Side-chain choices in a minibinder against a Mucilaginibacter pathogenicity locus protein

The starting design is an 81-residue minibinder that rests mainly through its third and fourth helices on the target, a Mucilaginibacter protein annotated as a pathogenicity locus. Every structure here, and every gain, loss or neutral effect, is a computational estimate rather than a measurement.

Target sequence: MKKAINLELTAAEKLLLKSKKILIKDLPRYAIDELIAILNPASMRAKTLNALFEFQSVPSIGVKFAHDLMLLGYYNLAALKDKSGPELLDKYEQKTGAWTDPCVEDQFWLVVHYVNNPHSAKQWWHFTPDRKLFREKHGYPPTRPVKAWHLNYTGRAASSR

Starting binder sequence: QRPLSLAEARALAARLRQEALNDPDPELREKYQQNTPFLDNFEESVEMAWRIAERDPDIRFTVSVVERMYEEKLEQFDRFV

Folding the sequences together gives this model.
Amino acid sequence: MKKAINLELTAAEKLLLKSKKILIKDLPRYAIDELIAILNPASMRAKTLNALFEFQSVPSIGVKFAHDLMLLGYYNLAALKDKSGPELLDKYEQKTGAWTDPCVEDQFWLVVHYVNNPHSAKQWWHFTPDRKLFREKHGYPPTRPVKAWHLNYTGRAASSR
Amino acid sequence: QRPLSLAEARALAARLRQEALNDPDPELREKYQQNTPFLDNFEESVEMAWRIAERDPDIRFTVSVVERMYEEKLEQFDRFV
């Protein structure tokens, strides 16, 4: 089954495509380089579109995790080649200031695996056993944030009770 | 509400997982039943949170916290989109 990729096109970008008689349903017919050329966006928007396309091409990876990778400064899969899942999760938690759901680390393990194995059909949950074993043996950095990710949305009320 | 023991927190996590699998909305129920690996990590997440909360006197690890964690866990479902 073909996976849907959410490029988060802006209203202006949608209008530009409409002016060129390109329907949203036809976007899968285009290579990402071709769509970027058609849209002719600013450099940072072009990098963002490429990141959204490339990261969501990985099995079981969606738009929200693609933004997690961009938060870390990654805009293509090749940039992840020499990274590890634990390293990326630790960097992510330092960047956000909060510890996060362990499934997020499994997604970091997956994207690193996929860069090195681009024909892989593994899903992020196939890395849960390896991640658990790693963290049982090595733990987390002593600097791991103590604030929970769920408290960033309602956390002031929960932490202050 | 007083803080949960680890055993209580794990039991609540298991109950919340089961409630999602039995969601009254048939579309959501099927979606969750087809994606149990995502749900299976919730008990681990709750235990991790409990151990961190044990070390931080400013965090009261209550039923409401676990329920909020589960709501946000389900919101992460769209990471597969």

On binder helix 3, M48, A49 and I52 gather around target W99, while P37 lies against target W125 and N41 against target C103. Binder E44 forms a salt bridge with target R131. On helix 4, M69 and E72 meet target H150, K73 pairs with target D101, and R79 pairs with target D68. Just beyond that helix, binder F80 rests on target W124.

Each step makes one substitution in the running best, which at first is the starting design.

Step 1. The substitution is F to E at position 80, and all told the variant is predicted to bind more weakly. In the binder's terminal loop, the phenylalanine ring lies against target W124. The glutamate variant cannot be placed reliably, so its contacts are unknown, but a carboxylate is probably a poor replacement for a ring beside tryptophan. F80 stays.

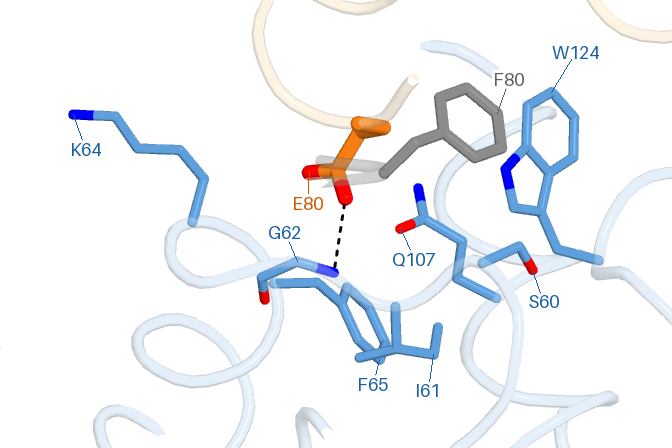
F to E at position 80, with the old side chain gray, the new one orange and target residues, including F65, Q107 and W124, blue. Only one of the repeated predictions is pictured each time, with dashes for its possible hydrogen bonds; some don't hold up in repeat predictions, and the text doesn't count them.

Step 2. Once E to D at position 44 is made, the modelled interaction is undermined. Binder E44 reaches from helix 3 to target R131 and also touches target P102 and K132. Aspartate keeps the charge but is one methylene shorter. No dependable arrangement emerges for it, so the idea that the salt bridge needs the extra reach is an inference. E44 stays.

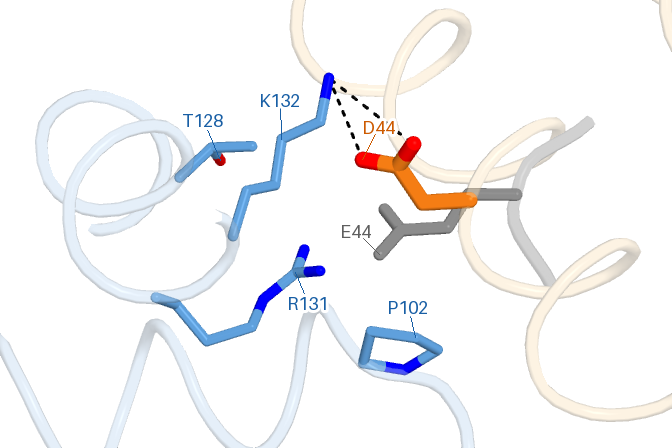
E to D at position 44, with target P102, T128, R131 and K132.

Step 3. The computed effect of R to K at position 79, judged against the running best, is a reduction in binding. The arginine lies along target K64 and pairs with target D68, whereas the placement of the lysine variant is uncertain. Positive charge alone seems insufficient here, and R79 is retained.

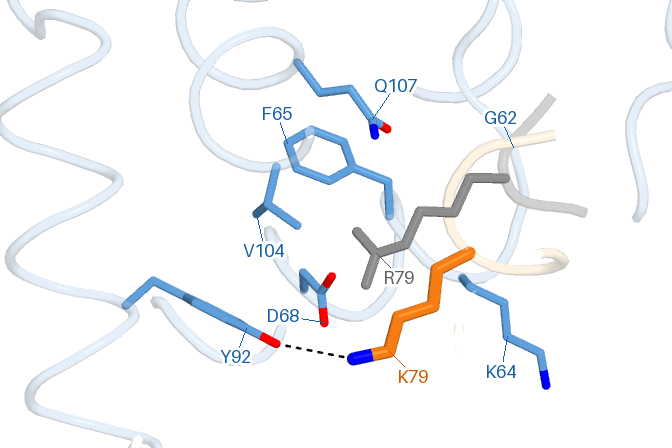
R to K at position 79, with target K64, F65 and D68.

Step 4. For V to P at position 81, the prediction is essentially unchanged binding. The terminal valine has no stable partner, while proline touches target K3 and S60. Binder F38 also gains target C103, but binder E44 loses target K132, and binder R79 comes near the like charge of target K64. These changes may cancel, and the substitution is not carried forward.

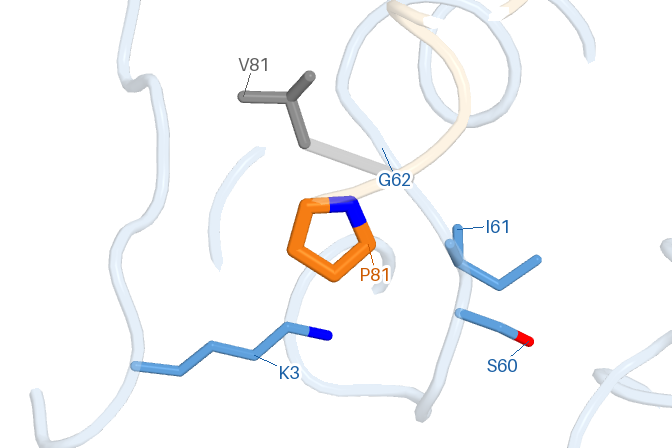
V to P at position 81, with target K3, S60, I61 and G62.

Step 5. The variant with D to N at position 78 shows no clear gain or loss in predicted binding. The aspartate, on helix 4, only grazes target K64, and asparagine holds no lasting contact. The binder repositions: its S45 gains a hydrogen bond to target D101, while its N41, R79 and F80 lose target C103, D68 and W124, respectively. The contacts do not explain why this costs so little. D78 stays.

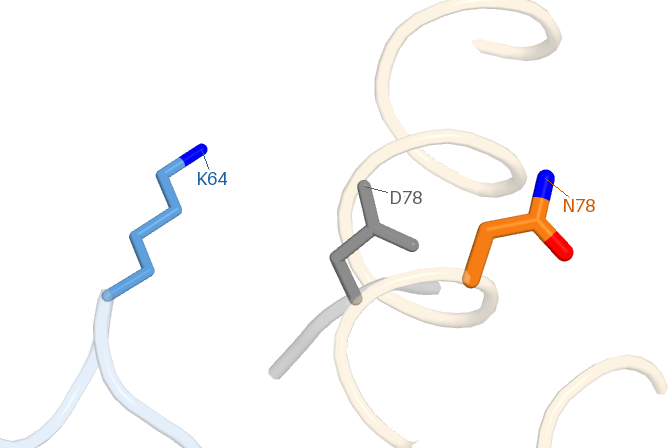
D to N at position 78, with target K64.

Step 6. Introducing R to Q at position 68 is expected to leave binding much the same. This helix 4 arginine sits at the edge of the interface, brushing target H150 and Y153. Glutamine is similarly peripheral, near target H150, T154 and R156, and binder R79 picks up target F65. The charge at position 68 appears dispensable, but the running best is unchanged.

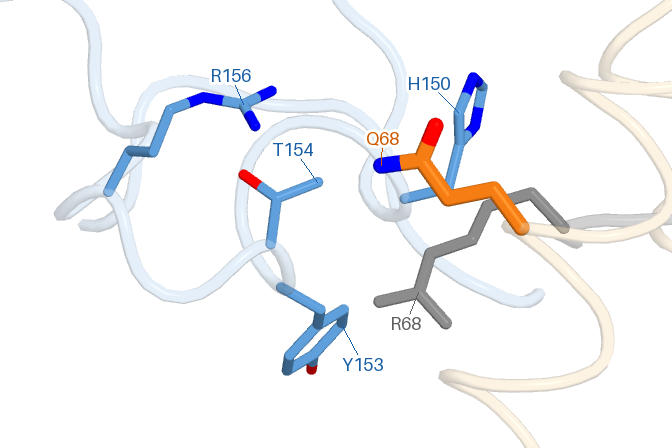
R to Q at position 68, with target H150, Y153, T154 and R156.

Step 7. All told, the variant with R to Y at position 68 is predicted to bind about as well as the running best. Tyrosine turns a glancing approach to target Y153 into real packing, while binder R79 moves close to positively charged target K64. A new aromatic contact need not bring a net benefit, and R68 stays.

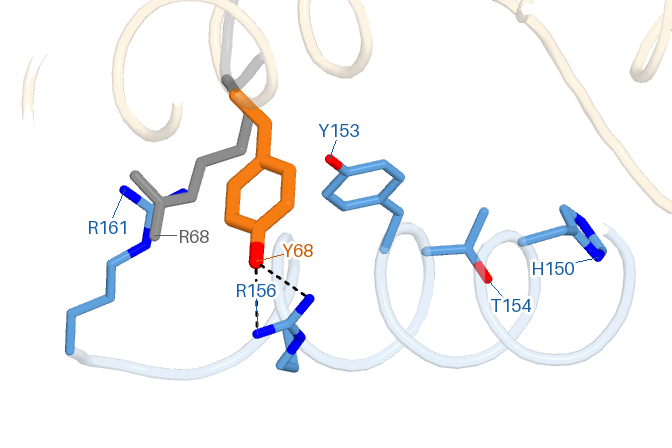
R to Y at position 68, with target H150, Y153 and R156.

Step 8. Once R to N at position 79 is made, the modelled interaction is roughly preserved. The binder settles differently, and asparagine keeps contact with target K64 without the salt bridge to target D68. Since lysine fares worse than this neutral amide, charge cannot be the whole explanation at this position. The new placement may compensate. R79 stays.

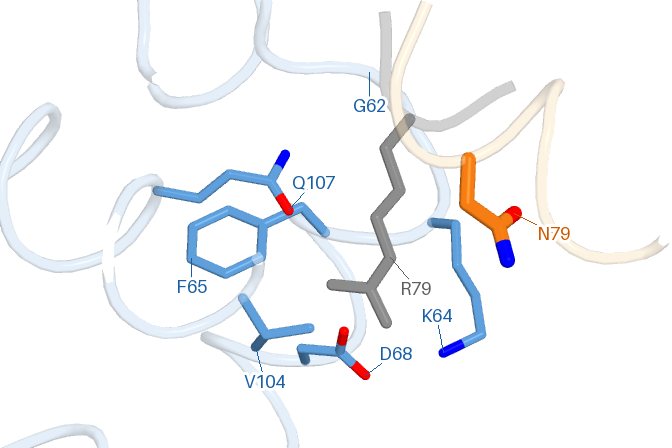
R to N at position 79, with target K64, D68 and Q107.

Step 9. The computed effect of P to I at position 37 is neutral. Both side chains lie against target W125 from binder helix 3, which suggests that either nonpolar shape covers this ring adequately. The running best keeps proline.

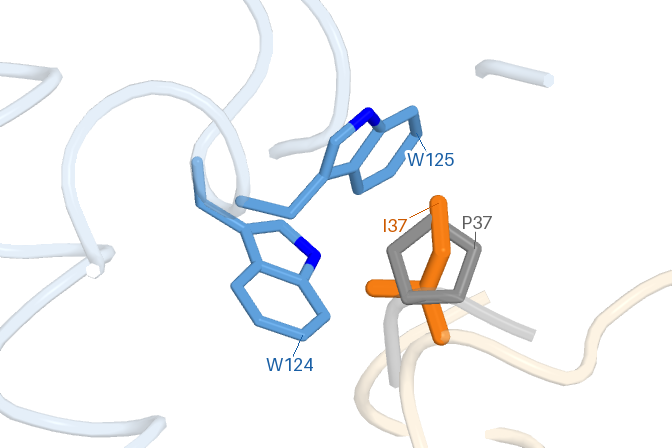
P to I at position 37, with target W124 and W125.

Step 10. For E to K at position 44, the prediction is much weaker binding. The glutamate's partner is target R131, with target K132 alongside, so lysine would bring a positive charge into an already positive patch. The variant has no trustworthy bound structure, but repulsion is a reasonable inference. Together with the aspartate result, this suggests that both charge and length matter. E44 stays.

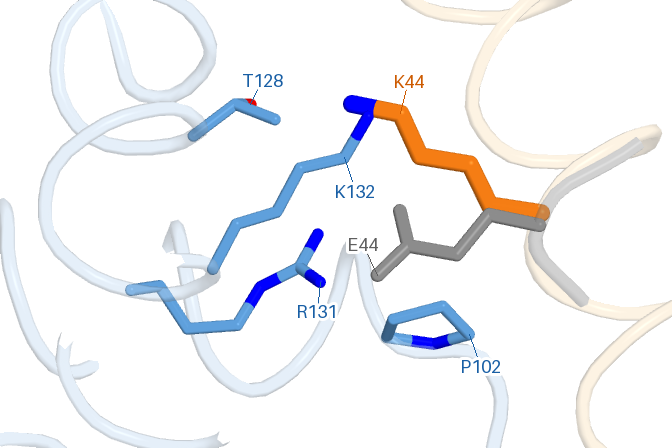
E to K at position 44, with the variant laid onto the earlier design's pose beside target P102, R131 and K132.

Step 11. The variant with D to H at position 56 is predicted to bind far better, and it becomes the running best. In the loop after binder helix 3, aspartate has no consistent contact, whereas histidine rests against target V146. A largely uncharged ring probably suits this nonpolar side chain better than a carboxylate does, extending the interface into the loop. Later steps carry H56 and start from this design's somewhat different contacts.

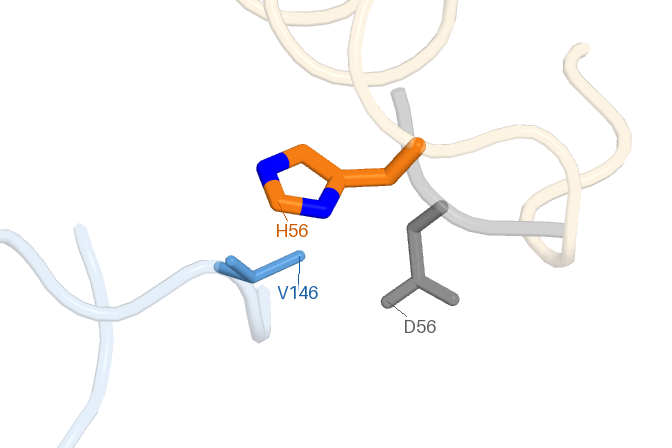
D to H at position 56, with target V146.

Step 12. Introducing M to V at position 48 is expected to make binding weaker. In the running best, this methionine spans target W99, P102 and Y140, and valine reaches only W99. The shorter side chain probably underfills the hydrophobic patch, and its beta branching is also less suited to a helix. M48 stays.

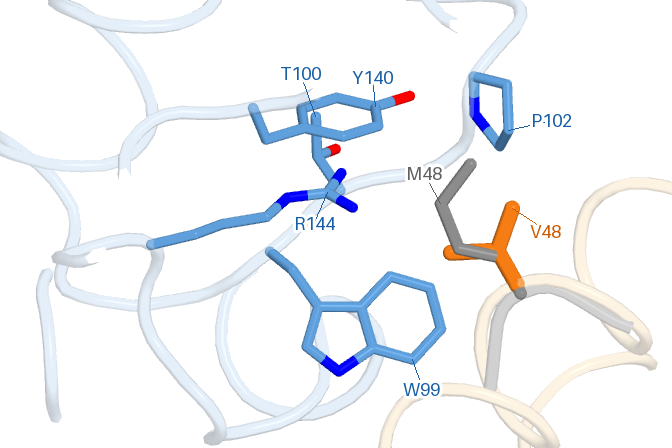
M to V at position 48, with target W99, P102 and Y140.

Step 13. All told, the variant with R to E at position 79 is predicted to bind far more weakly. The salt bridge to target D68 and a backbone hydrogen bond to target Q107 disappear, and the binder shifts so that glutamate lies along target G62, V63 and K64. Binder F80 trades target C103, V104 and a backbone hydrogen bond to W124 for target S60. Binder F38 and N41 now meet W124, apparently without compensating. Repulsion from target D68 may drive the rearrangement. R79 stays.

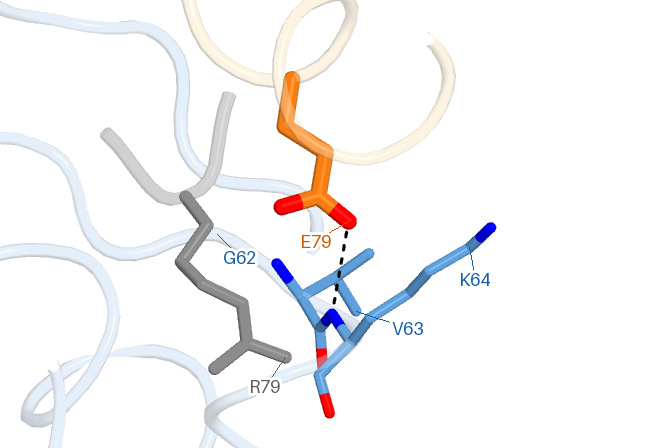
R to E at position 79, with the old binder laid onto the new pose beside target G62, V63 and K64.

Step 14. Once R to S at position 79 is made, the modelled interaction weakens. Serine still touches target K64 but lacks the links to target D68 and Q107. The binder also moves, and its E72 leaves target H150 and Y153. Asparagine gives up the salt bridge at no clear cost in the starting design, so this wider disturbance may contribute to the loss. R79 stays.

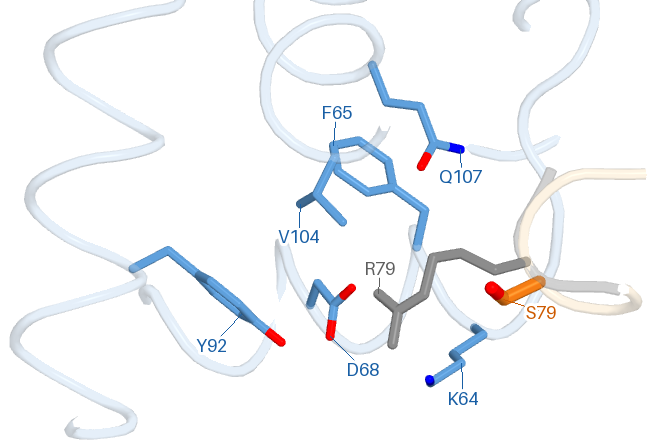
R to S at position 79, with target K64, D68 and Q107.

Step 15. The computed effect of R to I at position 68 is a large reduction in binding. In the running best, the arginine now lies against target H150, and the isoleucine variant finds no reliable placement. Glutamine and tyrosine are tolerated, though before H56 is present, so lost charge is a doubtful explanation. Beta branching may disturb helix 4, but the contacts cannot settle this. R68 stays.

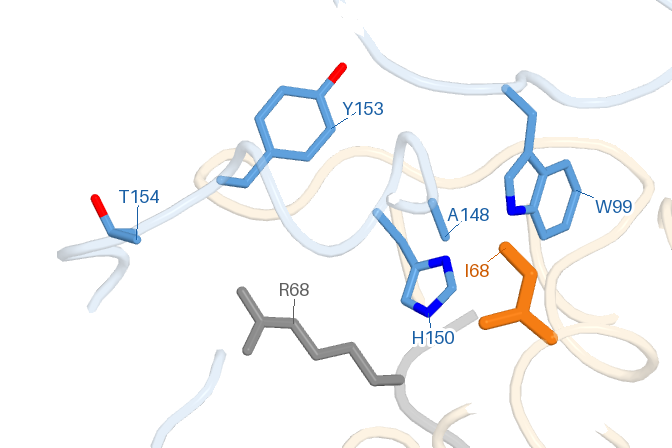
R to I at position 68, with the variant laid onto the earlier design's pose beside target H150, Y153 and T154.

Step 16. For E to A at position 72, the prediction is stronger binding, and A72 joins H56 in the running best. Glutamate touches target H150 and Y153, and alanine keeps both while adding target W149. Elsewhere, binder P37 gains target W124, binder E75 gains target Y153, and the backbones of binder D78 and target V63 form a hydrogen bond. A small, helix-favoring residue plausibly lets helix 4 sit closer to these rings without burying a charge.

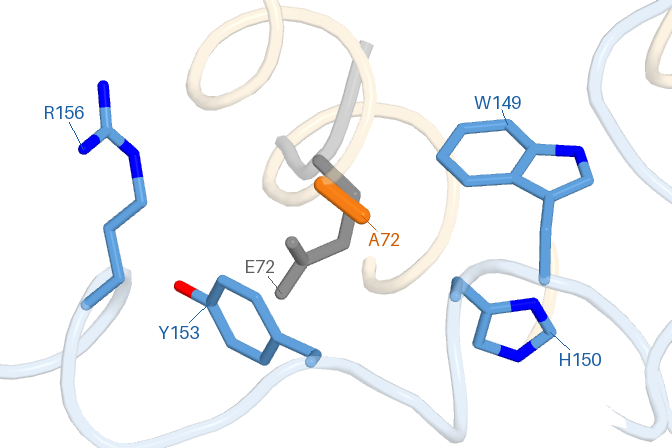
E to A at position 72, with target W149, H150 and Y153.

Step 17. The variant with E to G at position 75 shows little gain or loss in predicted binding. The glutamate, on helix 4, lies against target Y153 and A157, while glycine instead makes a backbone hydrogen bond to target K64. The exchange may be about even, and the running best keeps E75.

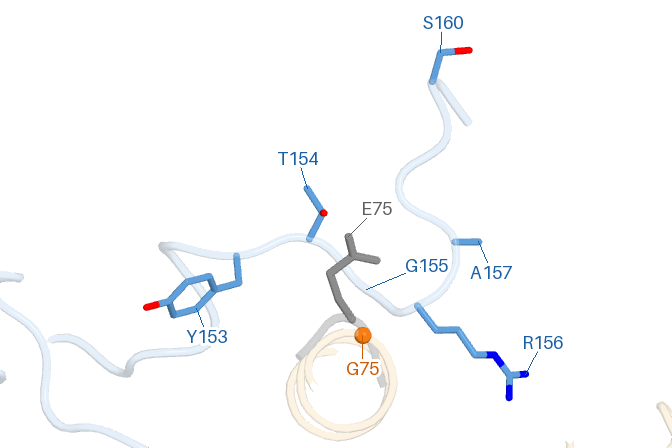
E to G at position 75, with target Y153, R156 and A157.

Step 18. Introducing N to G at position 41 is expected to make binding tighter, and the substitution is kept. Asparagine presses against target C103, whereas glycine only skims target D101 and C103. Binder K73 gains packing against D101, although binder E44 loses target K132 and binder E75 loses target Y153. Glycine usually destabilizes a helix, so removing bulk may ease the fit enough to outweigh that cost, though the contacts alone do not establish this.

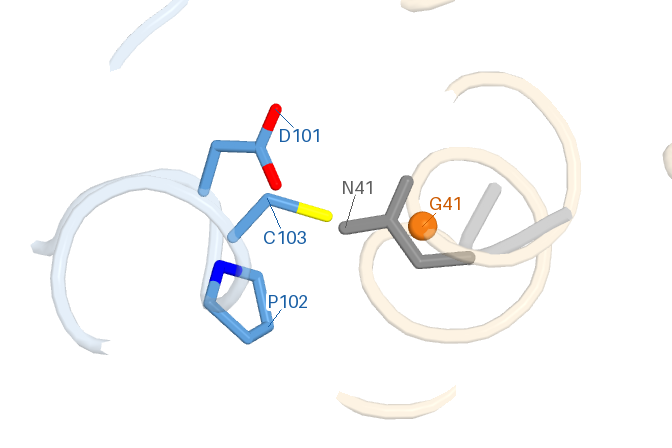
N to G at position 41, with target D101, P102 and C103.

The best design overall combines N to G at position 41, D to H at position 56 and E to A at position 72. It is predicted to bind far better than the start, and its interface is modelled with confidence.

Final binder sequence: QRPLSLAEARALAARLRQEALNDPDPELREKYQQNTPFLDGFEESVEMAWRIAERHPDIRFTVSVVERMYEAKLEQFDRFV

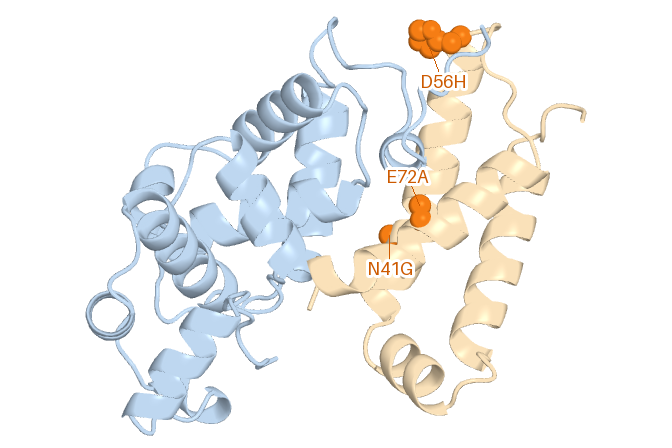
The whole final complex, with the target pale blue, the binder pale orange and the side chains that differ from the start as orange spheres.

Against this target, the predictions favor nonpolar cover for its aromatic surface. Binder M48, A49 and I52 surround target W99, with the long methionine preferred to valine. Proline or isoleucine at binder position 37 covers target W125, binder F80 sits among target C103, V104 and W124, and binder H56 extends the interface to target V146. Small residues are favored at binder position 41, facing target C103, and position 72, facing target W149 and H150.

Around this packing, the favored design pairs binder E44 with target R131, binder K73 with target D101 and binder R79 with target D68, while its tail makes backbone hydrogen bonds with target G62 and V63. Binder A49, I52 and K73 are never varied, so their roles rest on the modelled structure alone. The predictions argue against shortening E44 or reversing its charge, against glutamate at binder position 79 or 80, and against isoleucine at binder position 68. At position 79, lysine and serine also fall short, and among the replacements tried only asparagine matches arginine.